# Design review: a minibinder against a DUF3168 domain-containing protein

The starting design was a 70-residue, three-helix minibinder modelled against a DUF3168 domain-containing protein, lying along a target helix and the neighbouring strand.

Target sequence: MTAPIFTVCAASPAVTTLLGTGPTRLYPHGEAPEGTAKPYVVWQVVSGSPINYLNCVPDTDRYGLQVDVYADTASSAEAVWMALRKAIAQQAYITGFGIDARDKDTHNYRKGFDVAWLVSL

Starting binder: RRAWLESFPLREQYRRLRSHLADFREDFATFMRRLGGKYSARMRAAIRANHEAQVAKGRAVLRELERELA

Predicted starting complex, target first:
């Protein structure tokens, strides 16, 4: 992992109450086991993040992340999102809060947000 | 096809978006406080510009919902 998102989230009781502790159901893209219990979270390092204004300052310690919550209900997705937001905001810049229209996918309800992890902080 | 927000009745969409926008502004205040003077004025201005753009986007959606609820 190039950013400490797992360590930060797994240390948060609000997050582990929802995502578990053995394992904490927060996975890199493509690594969530098939049949993973909901709710669970997937994160991915992305280029072309909304952090483009920050690209005017060269810095190899920056990471743009997309974080997506998958849950059985919209309320469950929101609860997980709130817990993640509070843990992540302590150490990273949340660049968008997920108001973009998104198609409902095969995971029932999906709620996402974008993070700029400024490692030199 | 439908976004997470559109899963709710219209009044609930409005209430939830207002709440999320408020949380987003609180998160920004927390981050800027922790950032302190760690980055250049140029970087800090870029971070603030992104924040203001996202807030404006959220407010535009709230105004659309208000019109639909009227």
């Amino acid at each position: 992992m190039t950013a400490p998102i797992f360590t930060v989230c797994a240390a948060s009781p609000a997050v582990t109450t929802l995502l578990g502790t053995g394992p904490t159901r927060l996975y890199p893209h493509g690594e969530a086991p098939e049949g993973t219990a909901k709710p669970y979270v997937v994160w991915q390092v992305v280029s072309g993040s909304p952090i483009n204004y920050l690209n005017c300052v060269p810095d190899t310690d920056r990471y743009g992340l997309q974080v997506d919550v998958y849950a059985d209900t919209a309320s469950s997705a929101e609860a997980v999102w709130m817990a993640l937001r509070k843990a992540i905001a302590q150490q990273a810049y949340i660049t968008g809060f997920g108001i973009d229209a998104r198609d409902k996918d095969t995971h029932n309800y999906r709620k996402g947000f974008d993070v700029a992890w400024l490692v030199s902080l | 096809r439908r976004a997470w927000l559109e899963s709710f009745p219209l009044r609930e969409q409005y209430r939830r978006l207002r709440s999320h926008l408020a949380d987003f502004r609180e998160d920004f205040a927390t981050f800027m406080r922790r950032l302190g003077g760690k980055y250049s004025a140029r970087m800090r201005a870029a971070i603030r510009a992104n924040h203001e753009a996202q807030v404006a986007k959220g407010r535009a959606v709230l105004r659309e919902l208000e019109r639909e609820l009227a």

Binder helix 2 supplied most of the interface. Its R16 and H20 met target E78, D27 paired with target R85, and L17, L21, F24, F28 and F31 covered the target stretch from A92 to F97. On helix 1, W4 lay against target A74, E78 and K111, while helix 3 hydrogen-bonded to target Y93.

All structures and binding outcomes here were computed, and none was measured. Each variant was built on and compared with the working design, the highest-ranked sequence up to that point.

## H51→L

Binder H51, in helix 3, hydrogen-bonded through its backbone to target Y93. With leucine there, the variant ranked lower and was set aside. It could not be placed reliably on the target, and since leucine keeps the same backbone groups, the original contact does not explain the drop.

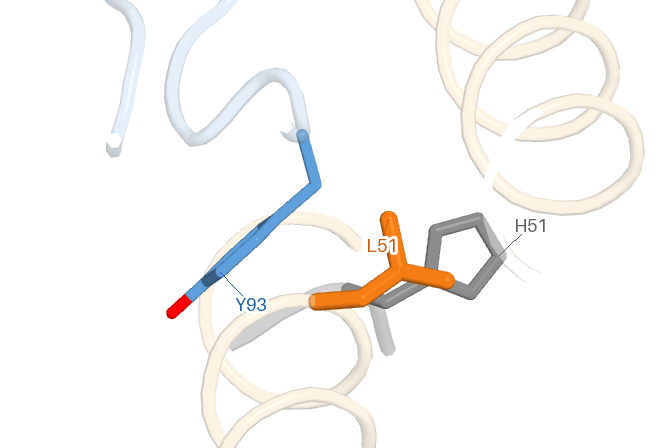
H51→L near target Y93, with the old side chain in gray, the new one in orange and target residues in blue. Each close-up shows one of several predicted models, with close polar atoms joined by dashes; the description keeps to bonds found in a majority of the models.

## R2→Q/R16→N/I47→W

Binder R2 grazed target D103 and K104, R16 formed a salt bridge with target E78, and I47 rested on target L54 and Y93. Predicted affinity decreased, and no dependable binding mode emerged. Losing the charge at 16 or crowding helix 3 with tryptophan could be responsible, but the effects were not separated.

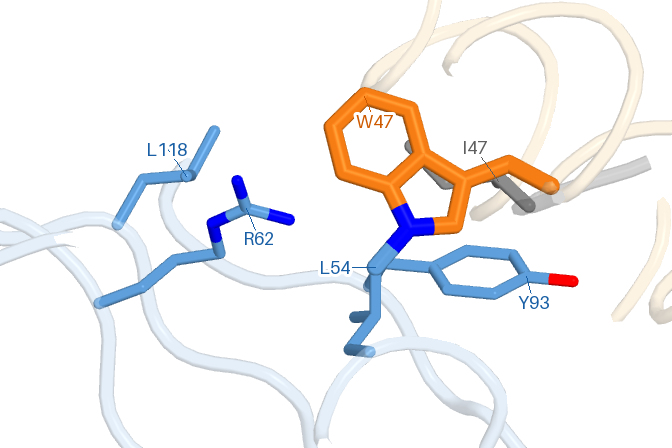
I47→W with target L54, R62, Y93 and L118.

## R2→S

Here R2, in the binder's N-terminal loop at the fringe of target D103 and K104, was changed alone. The variant outperformed the start in silico and became the working design. S2 hydrogen-bonded to the backbone of target G98 and lay against D103, while binder R34 gained a bond to the backbone of target L121. A small polar residue probably let the terminus settle closer to the target loop.

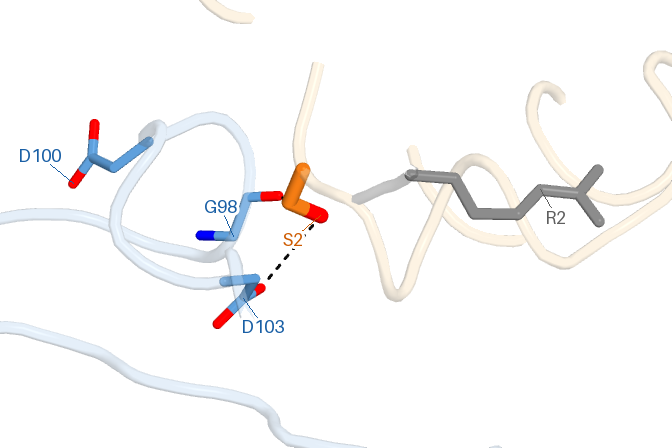
R2→S with target G98, D100 and D103, the old binder overlaid on the new pose.

## H20→E

Binder H20, in helix 2, hydrogen-bonded to target E78 and leaned on W81. Glutamate was predicted to be deleterious, so histidine stayed. The model gave no trustworthy placement, but repulsion between the new acid and target E78 is a plausible cause.

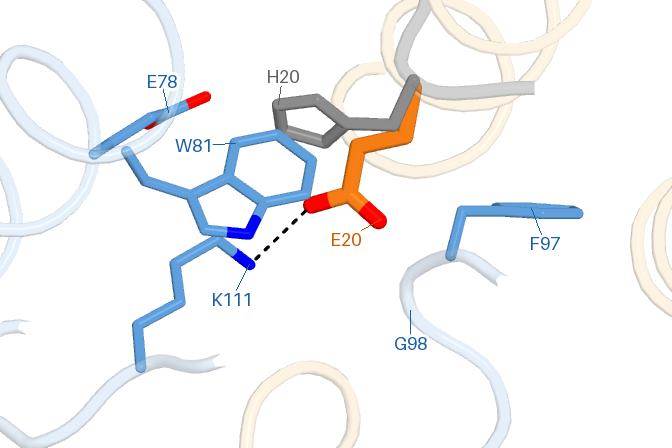
H20→E among target E78, W81, F97, G98 and K111.

## R16→K/F24→Y/Y39→L

Binder R16 paired with target E78, F24 covered target I94 through F97, and the loop residue Y39 touched target L118 and hydrogen-bonded to S120. Predicted binding was improved, and all three mutations were carried forward.

K16 preserved the salt bridge, Y24 hydrogen-bonded to the backbone of target I94, and L39 moved against target L121. Binder H20 also gained contact with target F97, although binder F31 lost target L118 and L121. The set may have seated helix 2 more favourably, but no single mutation can take the credit.

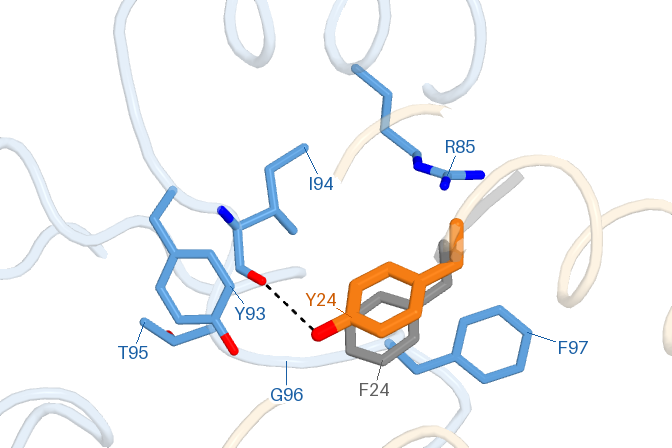
F24→Y with target R85 and Y93 through F97.

## A3→W/Y24→H

Binder A3, in helix 1, only brushed target A101, R102 and K104, whereas Y24 sat on target I94 and F97. This pair underperformed in silico. W3 found no stable partner, H24 kept only target F97, and binder W4 lost its hold on target A74. Either poorer coverage of the strand or extra bulk beside W4 could account for the result.

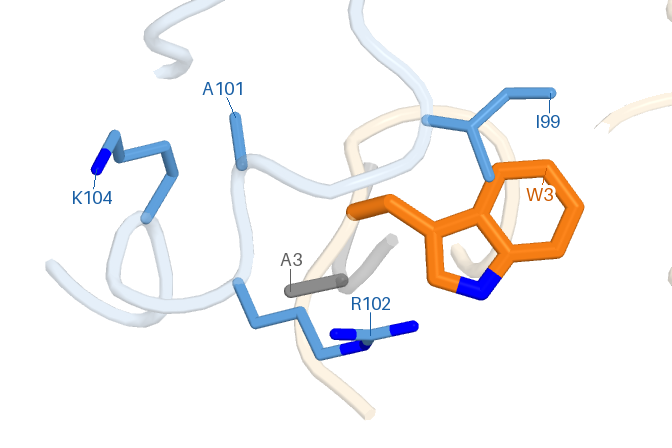
A3→W near target I99, A101, R102 and K104.

## W4→Y/H20→E

Binder W4 hydrogen-bonded to the backbone of target A74, and H20 engaged target E78, W81, M82 and F97. The double mutant ranked lower than the working design. Y4 bonded instead to target E78 and the D100 backbone. E20 formed a salt bridge with target K111 but also approached the like-charged D100, which may have offset that gain.

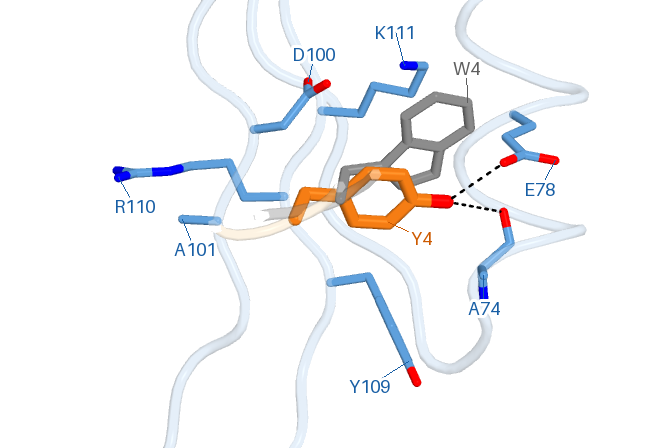
W4→Y with target residues including A74, E78, D100, Y109 and K111.

## H20→M/N50→L

Two hydrogen-bonding side chains became hydrophobic: binder H20, partnered with target E78, and helix 3 residue N50, partnered with target Y93. Predicted affinity decreased sharply, and the complex could not be modelled with confidence. These sites probably need polar partners, though the cost cannot be divided between them.

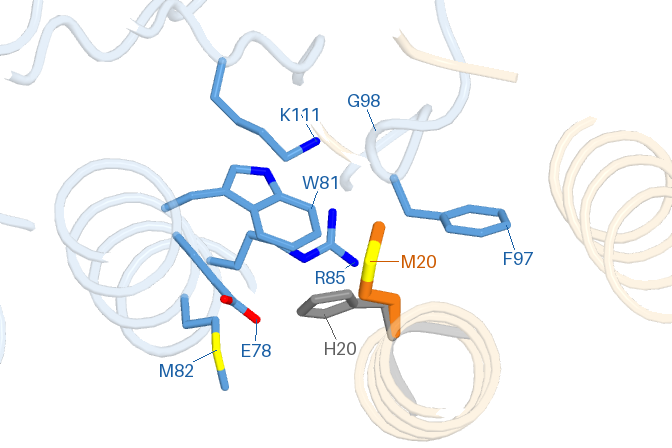
H20→M with target residues including E78, W81, M82 and F97.

## F8→M/K38→F

Binder F8, in the loop after helix 1, touched target A74, and K38, at the end of helix 2, touched target L121. Together the mutations reduced predicted binding. M8 had no consistent contact, F38 hardly reached target L121, and binder W4 lost its hydrogen bond to target A74. The F8 ring may help hold the region around W4 in place.

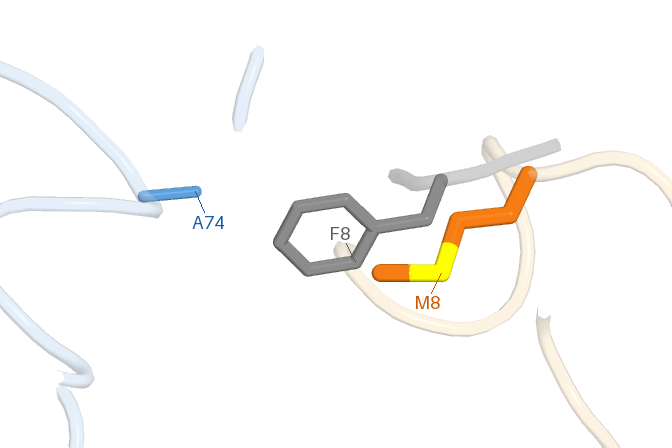
F8→M beside target A74.

## D23→E/V61→F

Binder D23, in helix 2, made only marginal contact with target M82 and R85, as did V61, in helix 3, with target I99. The combination was predicted to be neutral and was not adopted. E23 reached target M82 and formed a salt bridge with K86, and F61 settled on target I99. Losses elsewhere, including the bond from binder R34 to the target Q90 side chain, may have cancelled these additions.

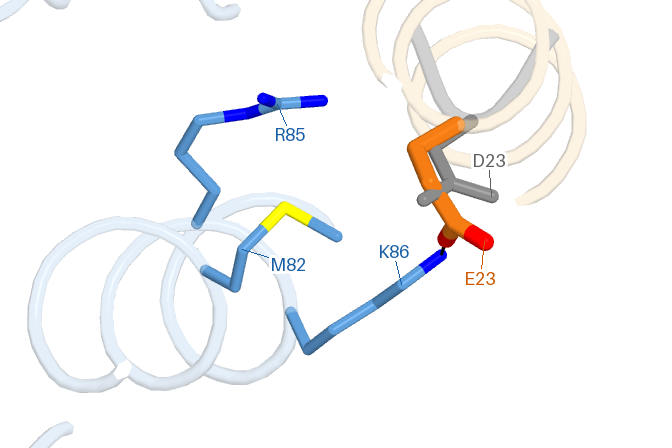
D23→E with target M82, R85 and K86.

## K16→R/F28→R

In binder helix 2, K16 formed a salt bridge with target E78 and F28 lay against target Y93. With arginine at both positions, predicted affinity increased greatly, and this became the working design.

R16, the starting residue, kept the salt bridge, and R28 still rested on target Y93. Nearby, binder Y24 gained a hydrogen bond to target Y93, D27 reached target I94, and T30 reached target A89. Arginine can lie along an aromatic ring while keeping its charge solvated, which may suit position 28. The contacts do not clearly explain so large a gain, however, and neither mutation was tested alone.

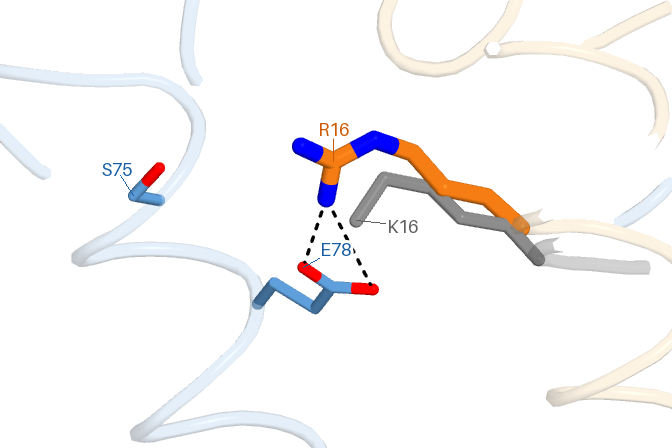
K16→R with target S75 and E78.

## W4→Y

Binder W4 lay across target A74, E78 and K111 and bonded to the A74 backbone. Tyrosine on its own underperformed in silico. Y4 retained that bond and touched target Y109, but no longer contacted E78. The larger indole probably fills this site better than a single ring does.

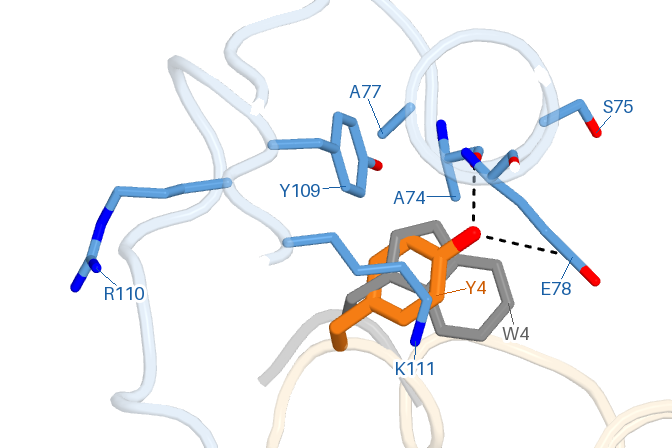
W4→Y with target residues including A74, E78, Y109 and K111.

## W4→Y/H20→D

Binder W4 and H20 both contacted target E78, with W4 also bonded to target A74. Replacing them was predicted to be deleterious. Y4 exchanged its A74 bond for one to target E78, while D20 paired with target K111 but sat close to the negative E78. Charge repulsion may have accompanied the penalty already seen for tyrosine.

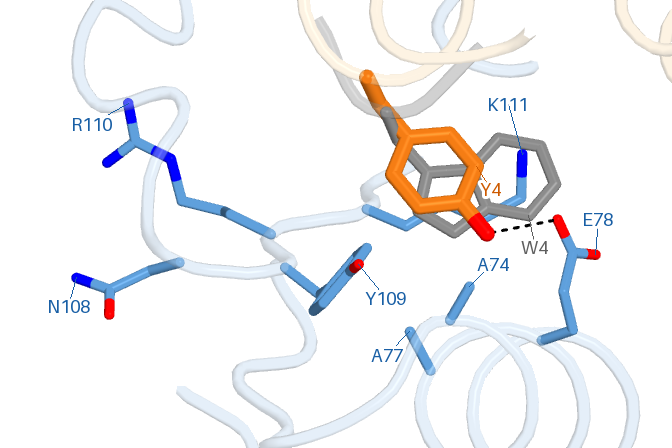
W4→Y in the double mutant, with target residues including A74, E78, Y109 and K111.

## L21→W/Y24→T/F31→R

These mutations ran along binder helix 2, where L21 met target F97, Y24 engaged target Y93, I94 and F97, and F31 covered target Q91 through Y93 and L118. The variant ranked far lower, with no credible docked arrangement. Removing two aromatic rings while enlarging a neighbour likely disrupted the central hydrophobic surface.

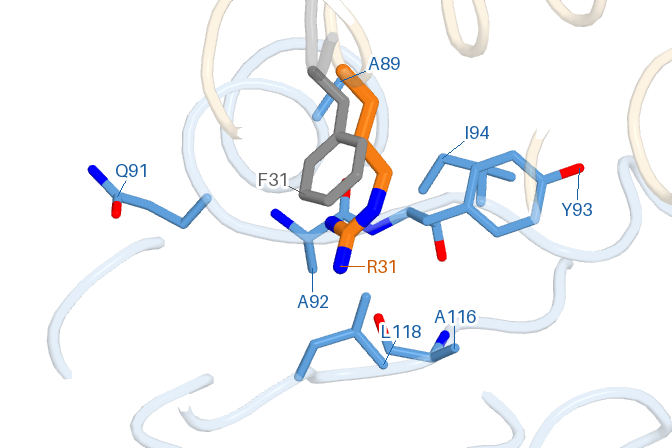
F31→R overlaid on the earlier design's pose, with target residues including A89, A92, Y93 and L118.

## W4→K/R34→Q/H51→F

Each binder helix was altered at a hydrogen-bonding site: W4 at target A74, R34 at target Q90 and H51 at target Y93. Predicted binding was severely reduced, and the binder's position became uncertain. Other substitutions at 4 and 51 had each been unfavourable alone, making those positions plausible contributors.

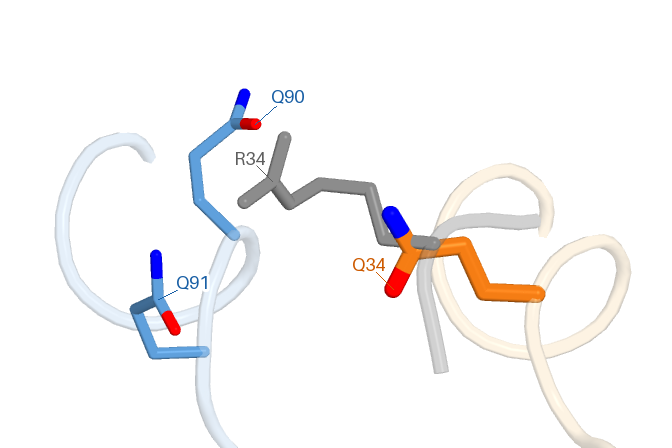
R34→Q beside target Q90 and Q91, superimposed on the earlier design's pose.

## Y24→F/R34→S

Binder Y24 hydrogen-bonded to target Y93 and the I94 backbone, and R34 to both the backbone and side chain of target Q90. This variant ranked higher and became the working design.

F24, as in the start, spread across target I94 through F97, and S34 kept the bond to the target Q90 backbone. Broad packing on the strand may have outweighed the hydroxyl's bonds, or serine may have held the backbone without the cost of ordering a long, flexible side chain.

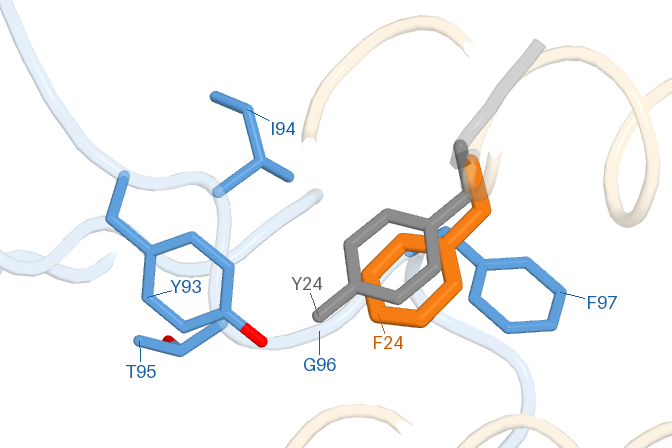
Y24→F against target Y93 through F97.

## H20→D

Binder H20 still bonded to target E78 and touched W81 and F97. Predicted affinity decreased with aspartate as the only change. D20 kept the aromatic neighbours and gained a salt bridge to target K111, but lay near target E78, and binder W4 lost its bond to target A74. As with the other acids here, the surrounding negative charge seems to have mattered more than the available lysine.

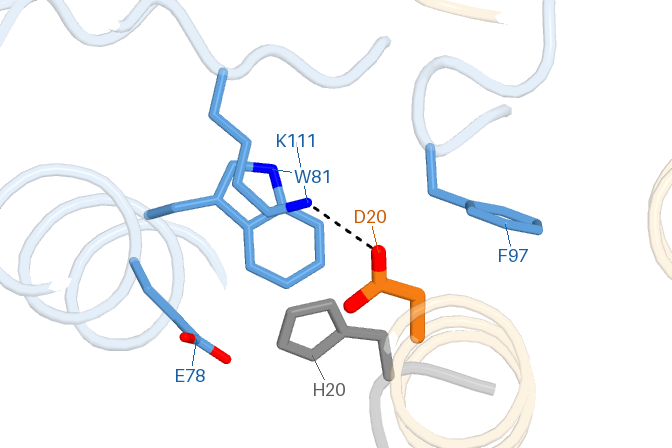
H20→D with target E78, W81, F97 and K111.

## F31→L/S34→Y

Binder F31 covered target Q91 through Y93 and shared a backbone hydrogen bond with A89, while S34 bonded to the target Q90 backbone. The pair underperformed the working design in silico. L31 touched target A92, Y93 and L118, and Y34 touched target Q90, but both hydrogen bonds disappeared. Binder H20, F24 and R28 also lost contacts, suggesting that helix 2 had shifted.

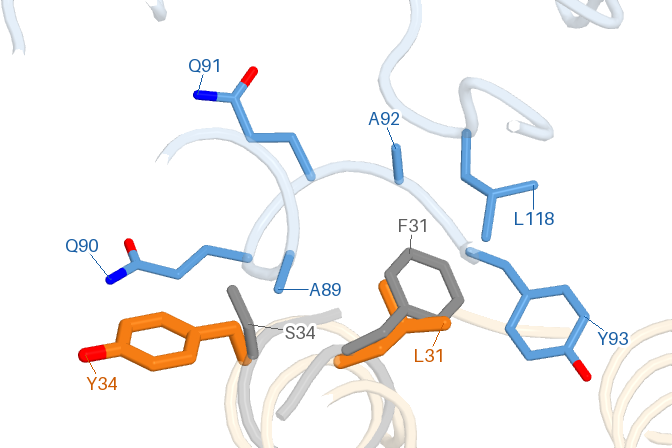
F31→L/S34→Y with target A89 through Y93 and L118.

## F24→V/D27→L

Binder F24 spanned target I94 through F97, and D27 formed a salt bridge with target R85 while touching A89 and I94. These mutations were predicted to be strongly deleterious. V24 lost the strand and only skimmed target R85. L27 contacted target R85, K86 and A89 but offered no charge. Losing aromatic packing and an ion pair together probably undermined the middle of the interface.

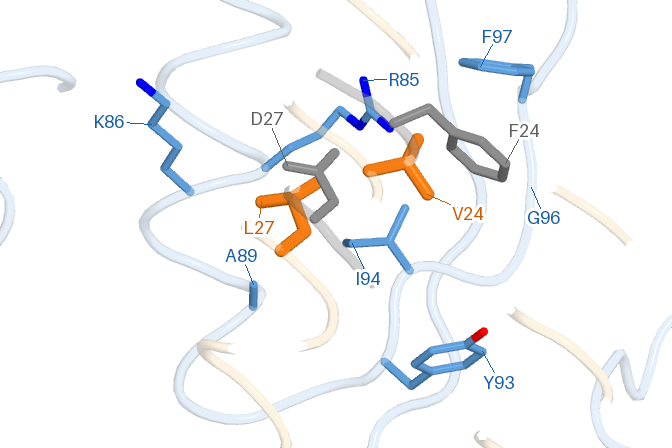
F24→V/D27→L with target residues including R85, K86, A89, I94 and F97.

## The resulting design

The best design came from the Y24→F/R34→S variant. It ranked far higher than the start and had a confidently predicted interface. Because positions 16 and 24 had returned to their starting residues, its net mutations were R2→S/F28→R/R34→S/Y39→L.

Final binder: RSAWLESFPLREQYRRLRSHLADFREDRATFMRSLGGKLSARMRAAIRANHEAQVAKGRAVLRELERELA

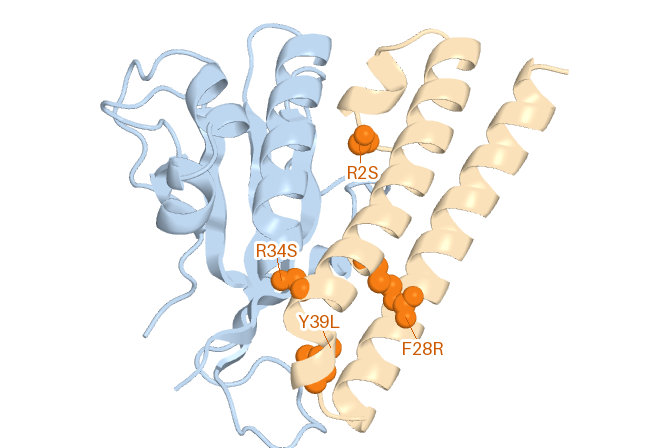
The final complex, with the target in pale blue, the binder in pale orange and side chains that differ from the start as orange spheres.

## What this target wants from a binder

The predictions favoured a helix that covered target Q91 through F97 with aromatic rings at binder positions 24 and 31, supported by leucines at 17 and 21. Alongside these, they favoured complementary polar groups: a positive residue at 16 and histidine at 20 for target E78, and an acid at 27 for target R85. Tryptophan was preferred at binder position 4, beside target A74, and helix 3 held target Y93 through I47, N50 and H51. Serine at binder position 2 helped on its own, whereas R28, S34 and L39 were supported only in combinations.

The predictions most clearly disfavoured an acid at binder position 20, tyrosine at 4 and leucine at 51. Combined mutations also argued against small residues at 24 and hydrophobic replacements for the polar contacts at 20, 27 and 50. Added bulk at the edges brought no predicted benefit in the combinations tried, and a new salt bridge was a poor guide when a like charge lay nearby.